# Mutating a minibinder against a DUF523 domain-containing protein

The target is a DUF523 domain-containing protein from Pseudomonadota, possibly one domain of a longer chain. The site combines loops, a short strand and neighbouring helices, and the 73-residue binder faces it mainly with its first and third helices.

Target sequence: MSGHPPILISACLLGQPVRFDGQGKPQQHEVLERWRSLGCLVPLCPEVAGGLGVPRPPAEIQPGASAMDVLQGRAQVKTQSGQDVSDAFRRGAMEAGRLARQLGIQVAVLKARSPSCGHAEVYDGHFHGRLTAGHGLTAAHLIELGVRVFHEGELDAAWQAWRGLGQPGWADDGASAG

Starting binder: WDEFDDYALRIFMRALKKKNPKKFKKFRKIVKKFRRLIKELKKKGDLTPNNEDFRYASIAWQKLIQKFIKFLE

Here is the predicted structure of the unmutated complex.
């Protein structure tokens, strides 16, 4: 347990029923079992951490906008009925970033396609199930902080990246700049 | 239920004890309260928590993380 770097993971991937529809998205994978046995998992639901309830209306990033546009106040995350939920998404992303900085988290496994946790693709803001290139707010913020982000389909790669952090010399030859 | 024991609570406590010993004492009480909640919820469900109790525990976990972050600021 002690000496293993912590890893951030979307809580729903461990089965926590915190997705917008009140369900989890539990994953069955040997990598997760290894992390469980090491006691290094930090499960977070950034949308709940930012103050949203369970269940909650689904939300998508405004069409044509990036996660960074939303983080900087230039665009919004909205529900299908038009409710602006951007502040909650920003708060959740910031909480994830603070947690990562404070614990030295350098690898995160985030739920694919989510407007908060998605990396590489997100829904396009039209509520028709179409994907576009981009990140969710939490993924974008963590990437900006230097965290390597993976989704649940990339667990073997996440494990290899995480194991690289645990190598004996990782403390110190000045690799990280504050 | 045992997955809550496998989470990084010890990492949180160690980090906070090092960085803010005053807040560590408060956080230790919060962790104890959380573990008591999980124990009580386990008594209601034998092998697997029902979805509503698991949701409640999950939300309590998110609030515990929020307290941890606040105590480190």
């Amino acid at each position: 347990m002690s000496g293993h770097p912590p890893i951030l993971i979307s809580a729903c991937l461990l089965g926590q029923p915190v997705r917008f529809d009140g369900q989890g998205k539990p994953q069955q994978h040997e990598v997760l079992e290894r992390w469980r046995s090491l006691g290094c998992l930090v499960p977070l639901c950034p949308e709940v951490a930012g103050g949203l309830g369970v269940p909650r209306p689904p939300a998508e990033i405004q069409p044509g906008a990036s996660a960074m546009d939303v983080l900087q106040g230039r665009a919004q995350v909205k529900t299908q009925s038009g409710q602006d939920v951007s502040d909650a998404f920003r708060r959740g992303a910031m909480e994830a970033g603070r947690l990562a900085r404070q614990l030295g988290i350098q690898v995160a496994v985030l739920k694919a396609r989510s407007p908060s946790c998605g990396h590489a693709e997100v829904y396009d803001g039209h509520f028709h199930g179409r994907l576009t290139a981009g990140h969710g707010l939490t993924a974008a913020h963590l990437i900006e902080l230097g965290v390597r982000v993976f989704h649940e389909g990339e667990l073997d790669a996440a494990w290899q990246a995480w194991r690289g952090l645990g190598q004996p010399g990782w403390a110190d030859d000045g690799a990280s700049a504050g | 239920w045992d997955e809550f024991d496998d989470y990084a609570l010890r990492i949180f406590m160690r980090a906070l004890k090092k960085k803010n010993p005053k807040k560590f004492k408060k956080f230790r009480k919060i962790v104890k309260k959380f573990r008591r909640l999980i124990k009580e919820l386990k008594k209601k469900g034998d092998l697997t928590p029902n979805n509503e109790d698991f949701r409640y525990a999950s939300i309590a976990w998110q609030k515990l993380i929020q307290k941890f972050i606040k105590f480190l600021e």

Every structure here, and every gain, loss or tie, is a computational estimate and not a measurement. Each trial mutates the working design, meaning the best one so far, and is judged against it. Mutations always refer to the binder.

## Trial 1: A15R and F68M

The A15R and F68M pair seems to hurt predicted binding. In helix 1, A15 only grazes target L103, whereas arginine reaches the backbone of target Q102. In helix 3, however, methionine loses the hold that F68 has on target L99 and L103. The binder shifts, and the new hydrogen bond apparently cannot offset the lost hydrophobic contact.

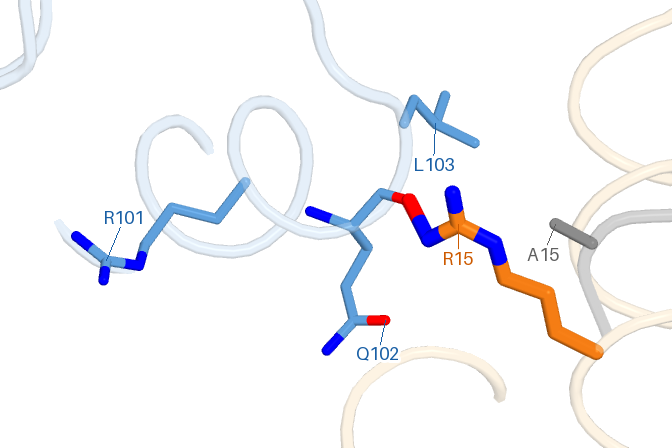
A15R beside target R101, Q102 and L103, with the old side chain gray, the new one orange and target residues blue. These views use one predicted model apiece and draw its polar contacts as dashes; only those that persist from model to model count as bonds in the text.

## Trial 2: S58V and W61I

S58V with W61I is likely, in the model, to be highly detrimental to binding. Both sit in helix 3, where S58 rests against target Q16 and W61 covers target P43 and hydrogen-bonds to its backbone. No reliable complex emerges. Isoleucine cannot supply that side-chain bond, and valine may crowd the target loop.

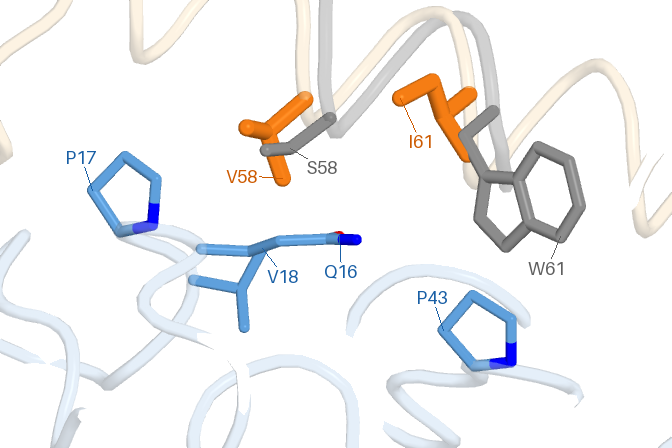
S58V and W61I with target Q16, P17, V18 and P43.

## Trial 3: K19R, I69Y and L72M

Taken together, K19R, I69Y and L72M appear to disfavor predicted binding strongly. Originally, K19 hydrogen-bonds to target Q102, L72 leans on the same residue, and I69 lies against target E95, R98 and L99. The mutant cannot be placed with confidence, so blame stays unassigned, although tyrosine may be too bulky beside this target helix.

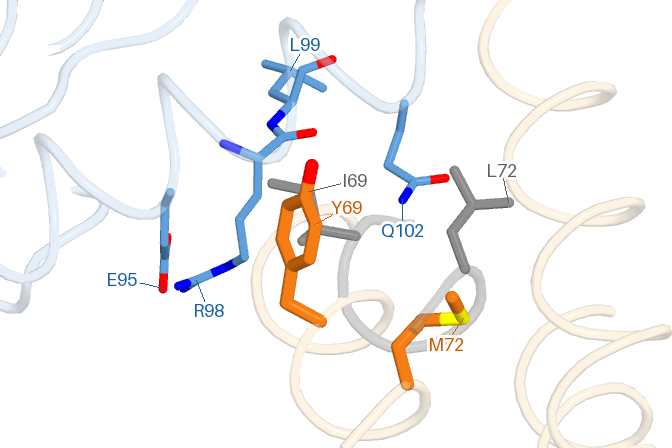
I69Y and L72M with target E95, R98, L99 and Q102.

## Trial 4: A8L, I11V and Q66M

The A8L, I11V and Q66M combination seems to hurt modelled binding. Leucine touches target V42 but gives up alanine's contact with target C40 and its backbone bond to target L41. The shorter valine no longer reaches target P6 or C40. Methionine stays against target A49, without glutamine's hydrogen bond. Helix 1 probably sits less snugly, since K19 also releases target Q102.

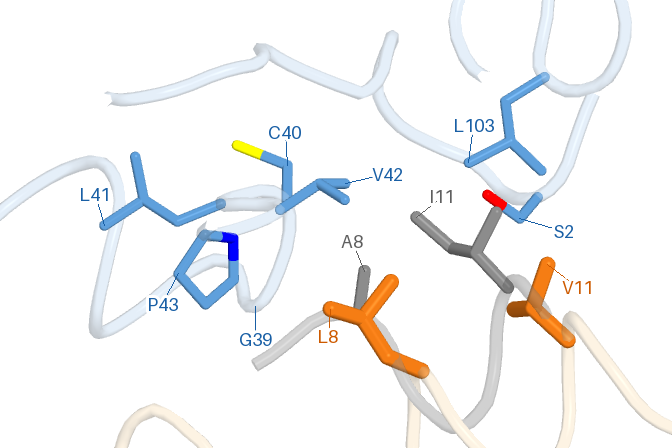
A8L and I11V with target S2, the G39 to P43 segment and L103.

## Trial 5: S58G and Q66V

S58G with Q66V is predicted to benefit binding and becomes the working design. Glycine only brushes target Q16, P17 and V18, while valine keeps the contact with target A49 but drops the hydrogen bond. Binder E3 now engages target G15 and Q16 as binder F54 leaves them. Smaller side chains may let helix 3 settle better, though neither mutation is isolated.

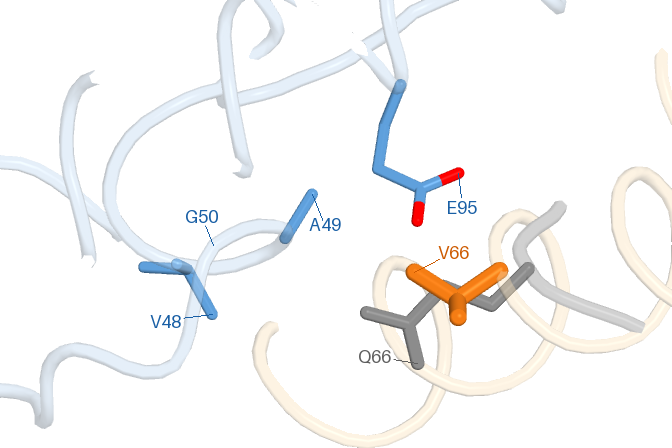
Q66V with target V48, A49, G50 and E95.

## Trial 6: D2S, Y7R and R55K

As a set, D2S, Y7R and R55K appear neutral for predicted binding and are not kept. Position 2 remains marginal beside target R36. Arginine 7 retains the contact with target G39 and adds a bond to the backbone of target S37. Lysine 55 loses arginine's bond to the backbone of target V54 but lies along target P17, G22 and V54. These exchanges may cancel.

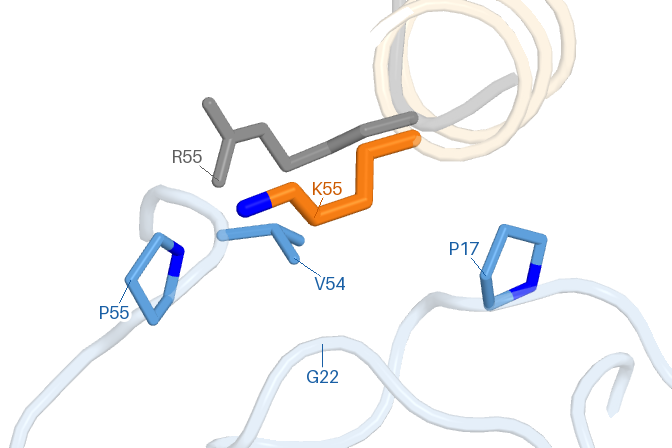
R55K with target P17, G22, V54 and P55.

## Trial 7: K19L and G58D

The K19L and G58D pair seems to hurt predicted binding severely, leaving no trustworthy arrangement. Leucine cannot reproduce lysine's hydrogen bond to the backbone of target Q102. Aspartate brings bulk and charge to where glycine skims target Q16 to V18, and burying that charge could be costly.

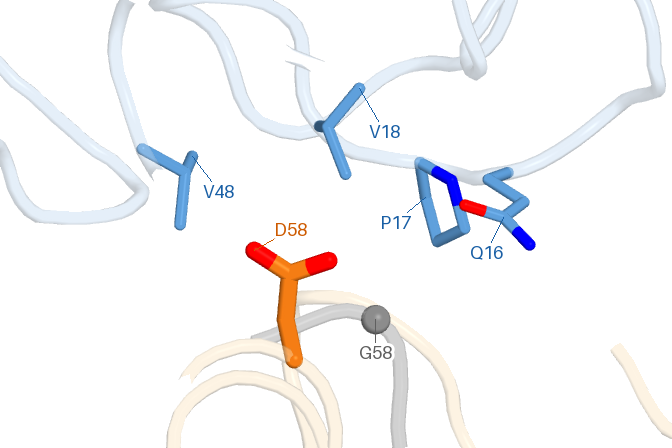
G58D with target Q16, P17, V18 and V48.

## Trial 8: D5H and I65R

D5H with I65R is expected to be very detrimental to binding. D5 lies at the edge, scarcely meeting target R36, whereas I65 nestles against target L44 and L99. The model finds no convincing complex. A long, charged arginine against these leucines is the more plausible cause.

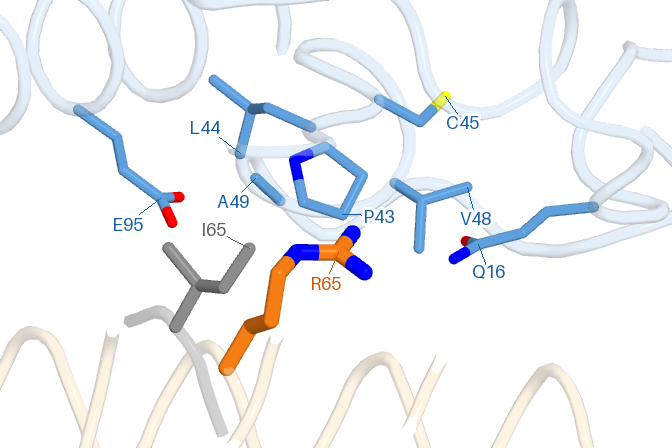
I65R with target Q16, P43, L44, C45, V48, A49 and E95.

## Trial 9: P49I and I65L

Together, P49I and I65L appear to disfavor computed binding sharply. Loop residue 49 goes from no stable contact to a faint one with target D21. Leucine 65 loses target L99 and only grazes target P43 and L44, and the binder moves. Hydrophobicity alone may not suffice at 65, although removing proline could also disturb the loop.

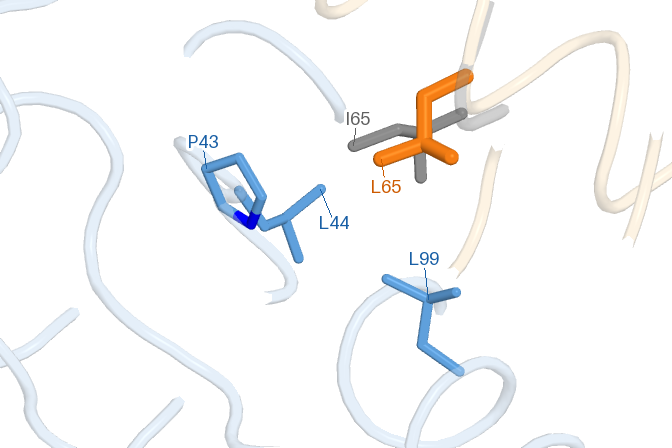
I65L with target P43, L44 and L99.

## Trial 10: R36K and G58A

The R36K and G58A pair seems to do little to predicted binding, so the working design stands. Binder position 36, in helix 2, stays clear of the target. Alanine 58 makes firmer contact than glycine with target Q16 and P17, suggesting that a methyl group fits there without obvious reward.

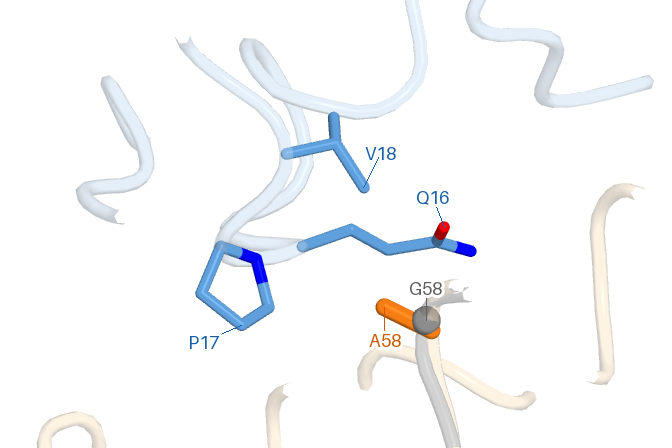
G58A with target Q16, P17 and V18.

## Trial 11: W61Y and Q62N

W61Y with Q62N is likely beneficial for modelled binding, and both are carried forward. Tyrosine preserves tryptophan's contacts with target Q16 and P43, including the backbone bond. Asparagine keeps glutamine's bonds to target Q16 and the C45 backbone, though it leaves target L44. Binder I59 gains target V48 and binder V66 gains target E95, so equivalent chemistry in less volume may permit a closer fit.

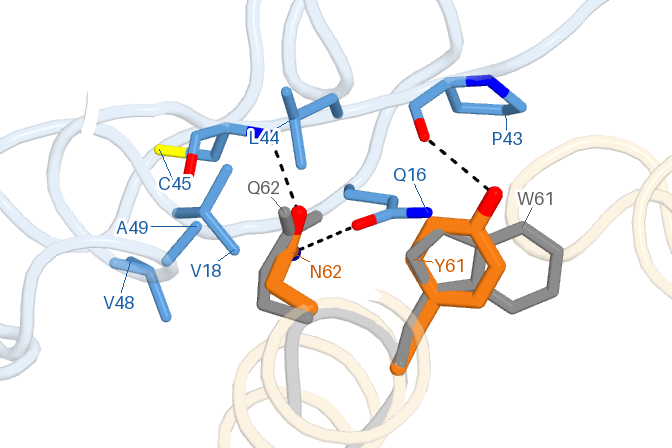
Q62N and W61Y with target Q16, V18, P43, L44, C45, V48 and A49.

## Trial 12: E3Y, F54S and F68M

In combination, E3Y, F54S and F68M appear to disfavor predicted binding. Tyrosine 3, near the binder's N-terminus, abandons glutamate's contacts with target G15 and Q16. Serine 54 still touches target P17. Methionine 68 again fails to hold target L99 and L103. The losses at 3 and 68 could each contribute.

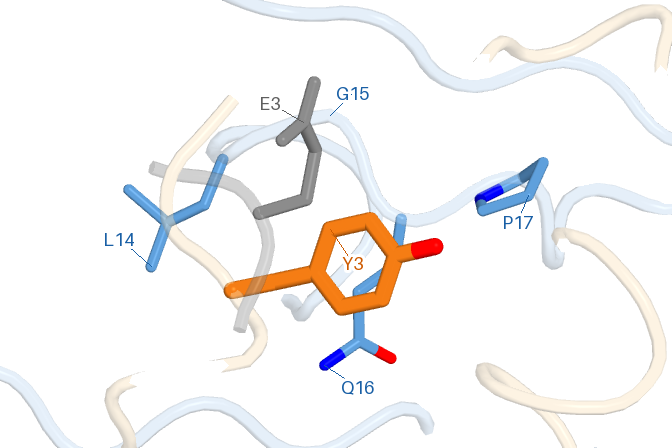
E3Y with target L14, G15, Q16 and P17.

## Trial 13: I65F and F68M

The I65F and F68M pair seems to hurt computed binding badly. The original residues jointly cover target L44, L99 and L103, but the mutant has no dependable placement. Because earlier designs containing F68M fare less poorly, an oversized ring at 65 is a reasonable suspect.

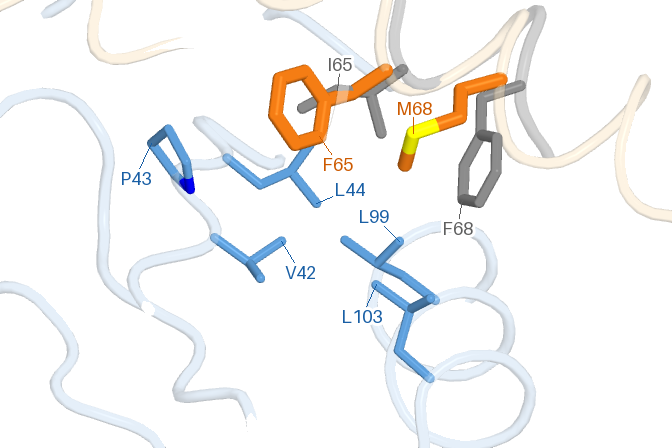
I65F and F68M with target V42, P43, L44, L99 and L103.

## Trial 14: Y7Q, F24A and I69L

Y7Q, F24A and I69L are predicted to be beneficial for binding, and all enter the working design. Where tyrosine merely rests on target G39, glutamine also hydrogen-bonds to the backbone of target R36, C40 and L41, its amide being both donor and acceptor. Leucine 69 retains target E95, R98 and L99 and extends to Q102. Position 24, in helix 2, has no steady contact before or after.

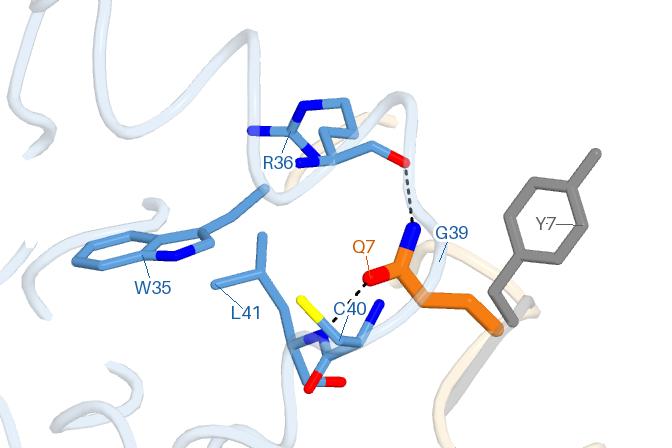
Y7Q with target W35, R36, G39, C40 and L41.

## Trial 15: L69I and K70R

Taken as a pair, L69I and K70R appear to disfavor predicted binding. Isoleucine loses target Q102. Arginine 70, unlike the lysine it replaces, forms a salt bridge with target E95, and binder E73 pairs with target R98. These charge pairs evidently do not compensate, perhaps because water competes for them.

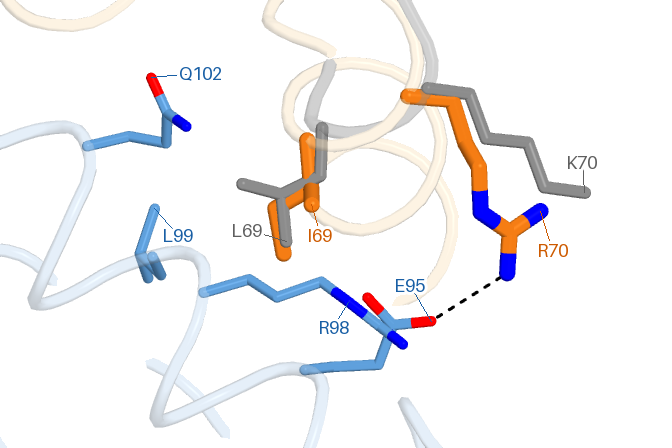
L69I and K70R with target E95, R98, L99 and Q102.

## Trial 16: I59V and L69I

The I59V and L69I pair seems to hurt modelled binding. Valine 59 keeps isoleucine's contacts with target V48 and V54, while position 69 again loses target Q102. This repeated loss suggests that leucine suits the target helix better, although L69I is never tested alone.

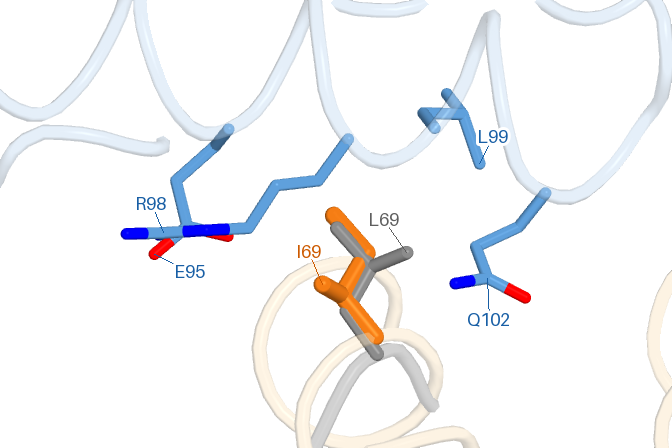
L69I with target E95, R98, L99 and Q102.

## The resulting design

The best design comes from trial 14 and carries Y7Q, F24A, S58G, W61Y, Q62N, Q66V and I69L. It is predicted to bind far better than the starting design, with a confidently modelled interface.

Final binder: WDEFDDQALRIFMRALKKKNPKKAKKFRKIVKKFRRLIKELKKKGDLTPNNEDFRYAGIAYNKLIVKFLKFLE

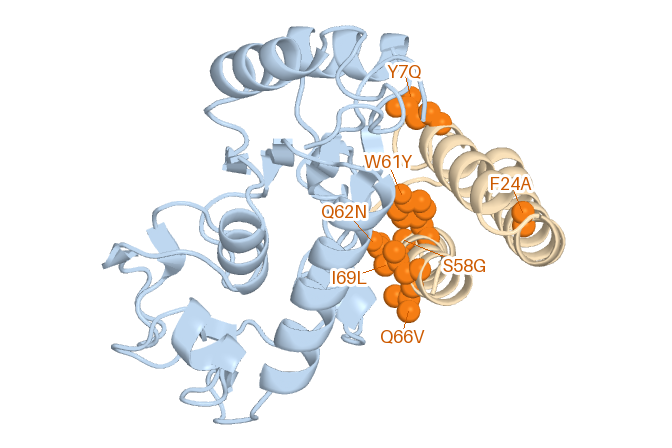
The final complex, with the target pale blue, the binder pale orange and side chains that differ from the start as orange spheres.

## What the target asks of a binder

The predictions favor closely fitted hydrophobic residues on helix 3: isoleucine at 65 against target L44 and L99, phenylalanine at 68 against target L99 and L103, and leucine at 69 reaching target Q102. Binder I11 and F12 extend this patch toward target C40 and V42.

Around it, they favor polar groups that meet the target's backbone: glutamine at 7 for target R36, C40 and L41, tyrosine at 61 for target P43, and asparagine at 62 for target C45 and the nearby Q16. The best design also keeps E3 beside target Q16 and K19 bonded to target Q102, with compact valine at 66 over target A49. Position 58 does best with glycine or alanine.

Designs fare worse with valine or aspartate at 58, leucine, phenylalanine or arginine at 65, methionine at 68, or any tested replacement of K19, and added salt bridges do not make up for reverting position 69. Because every trial combines mutations, these individual preferences remain inferences.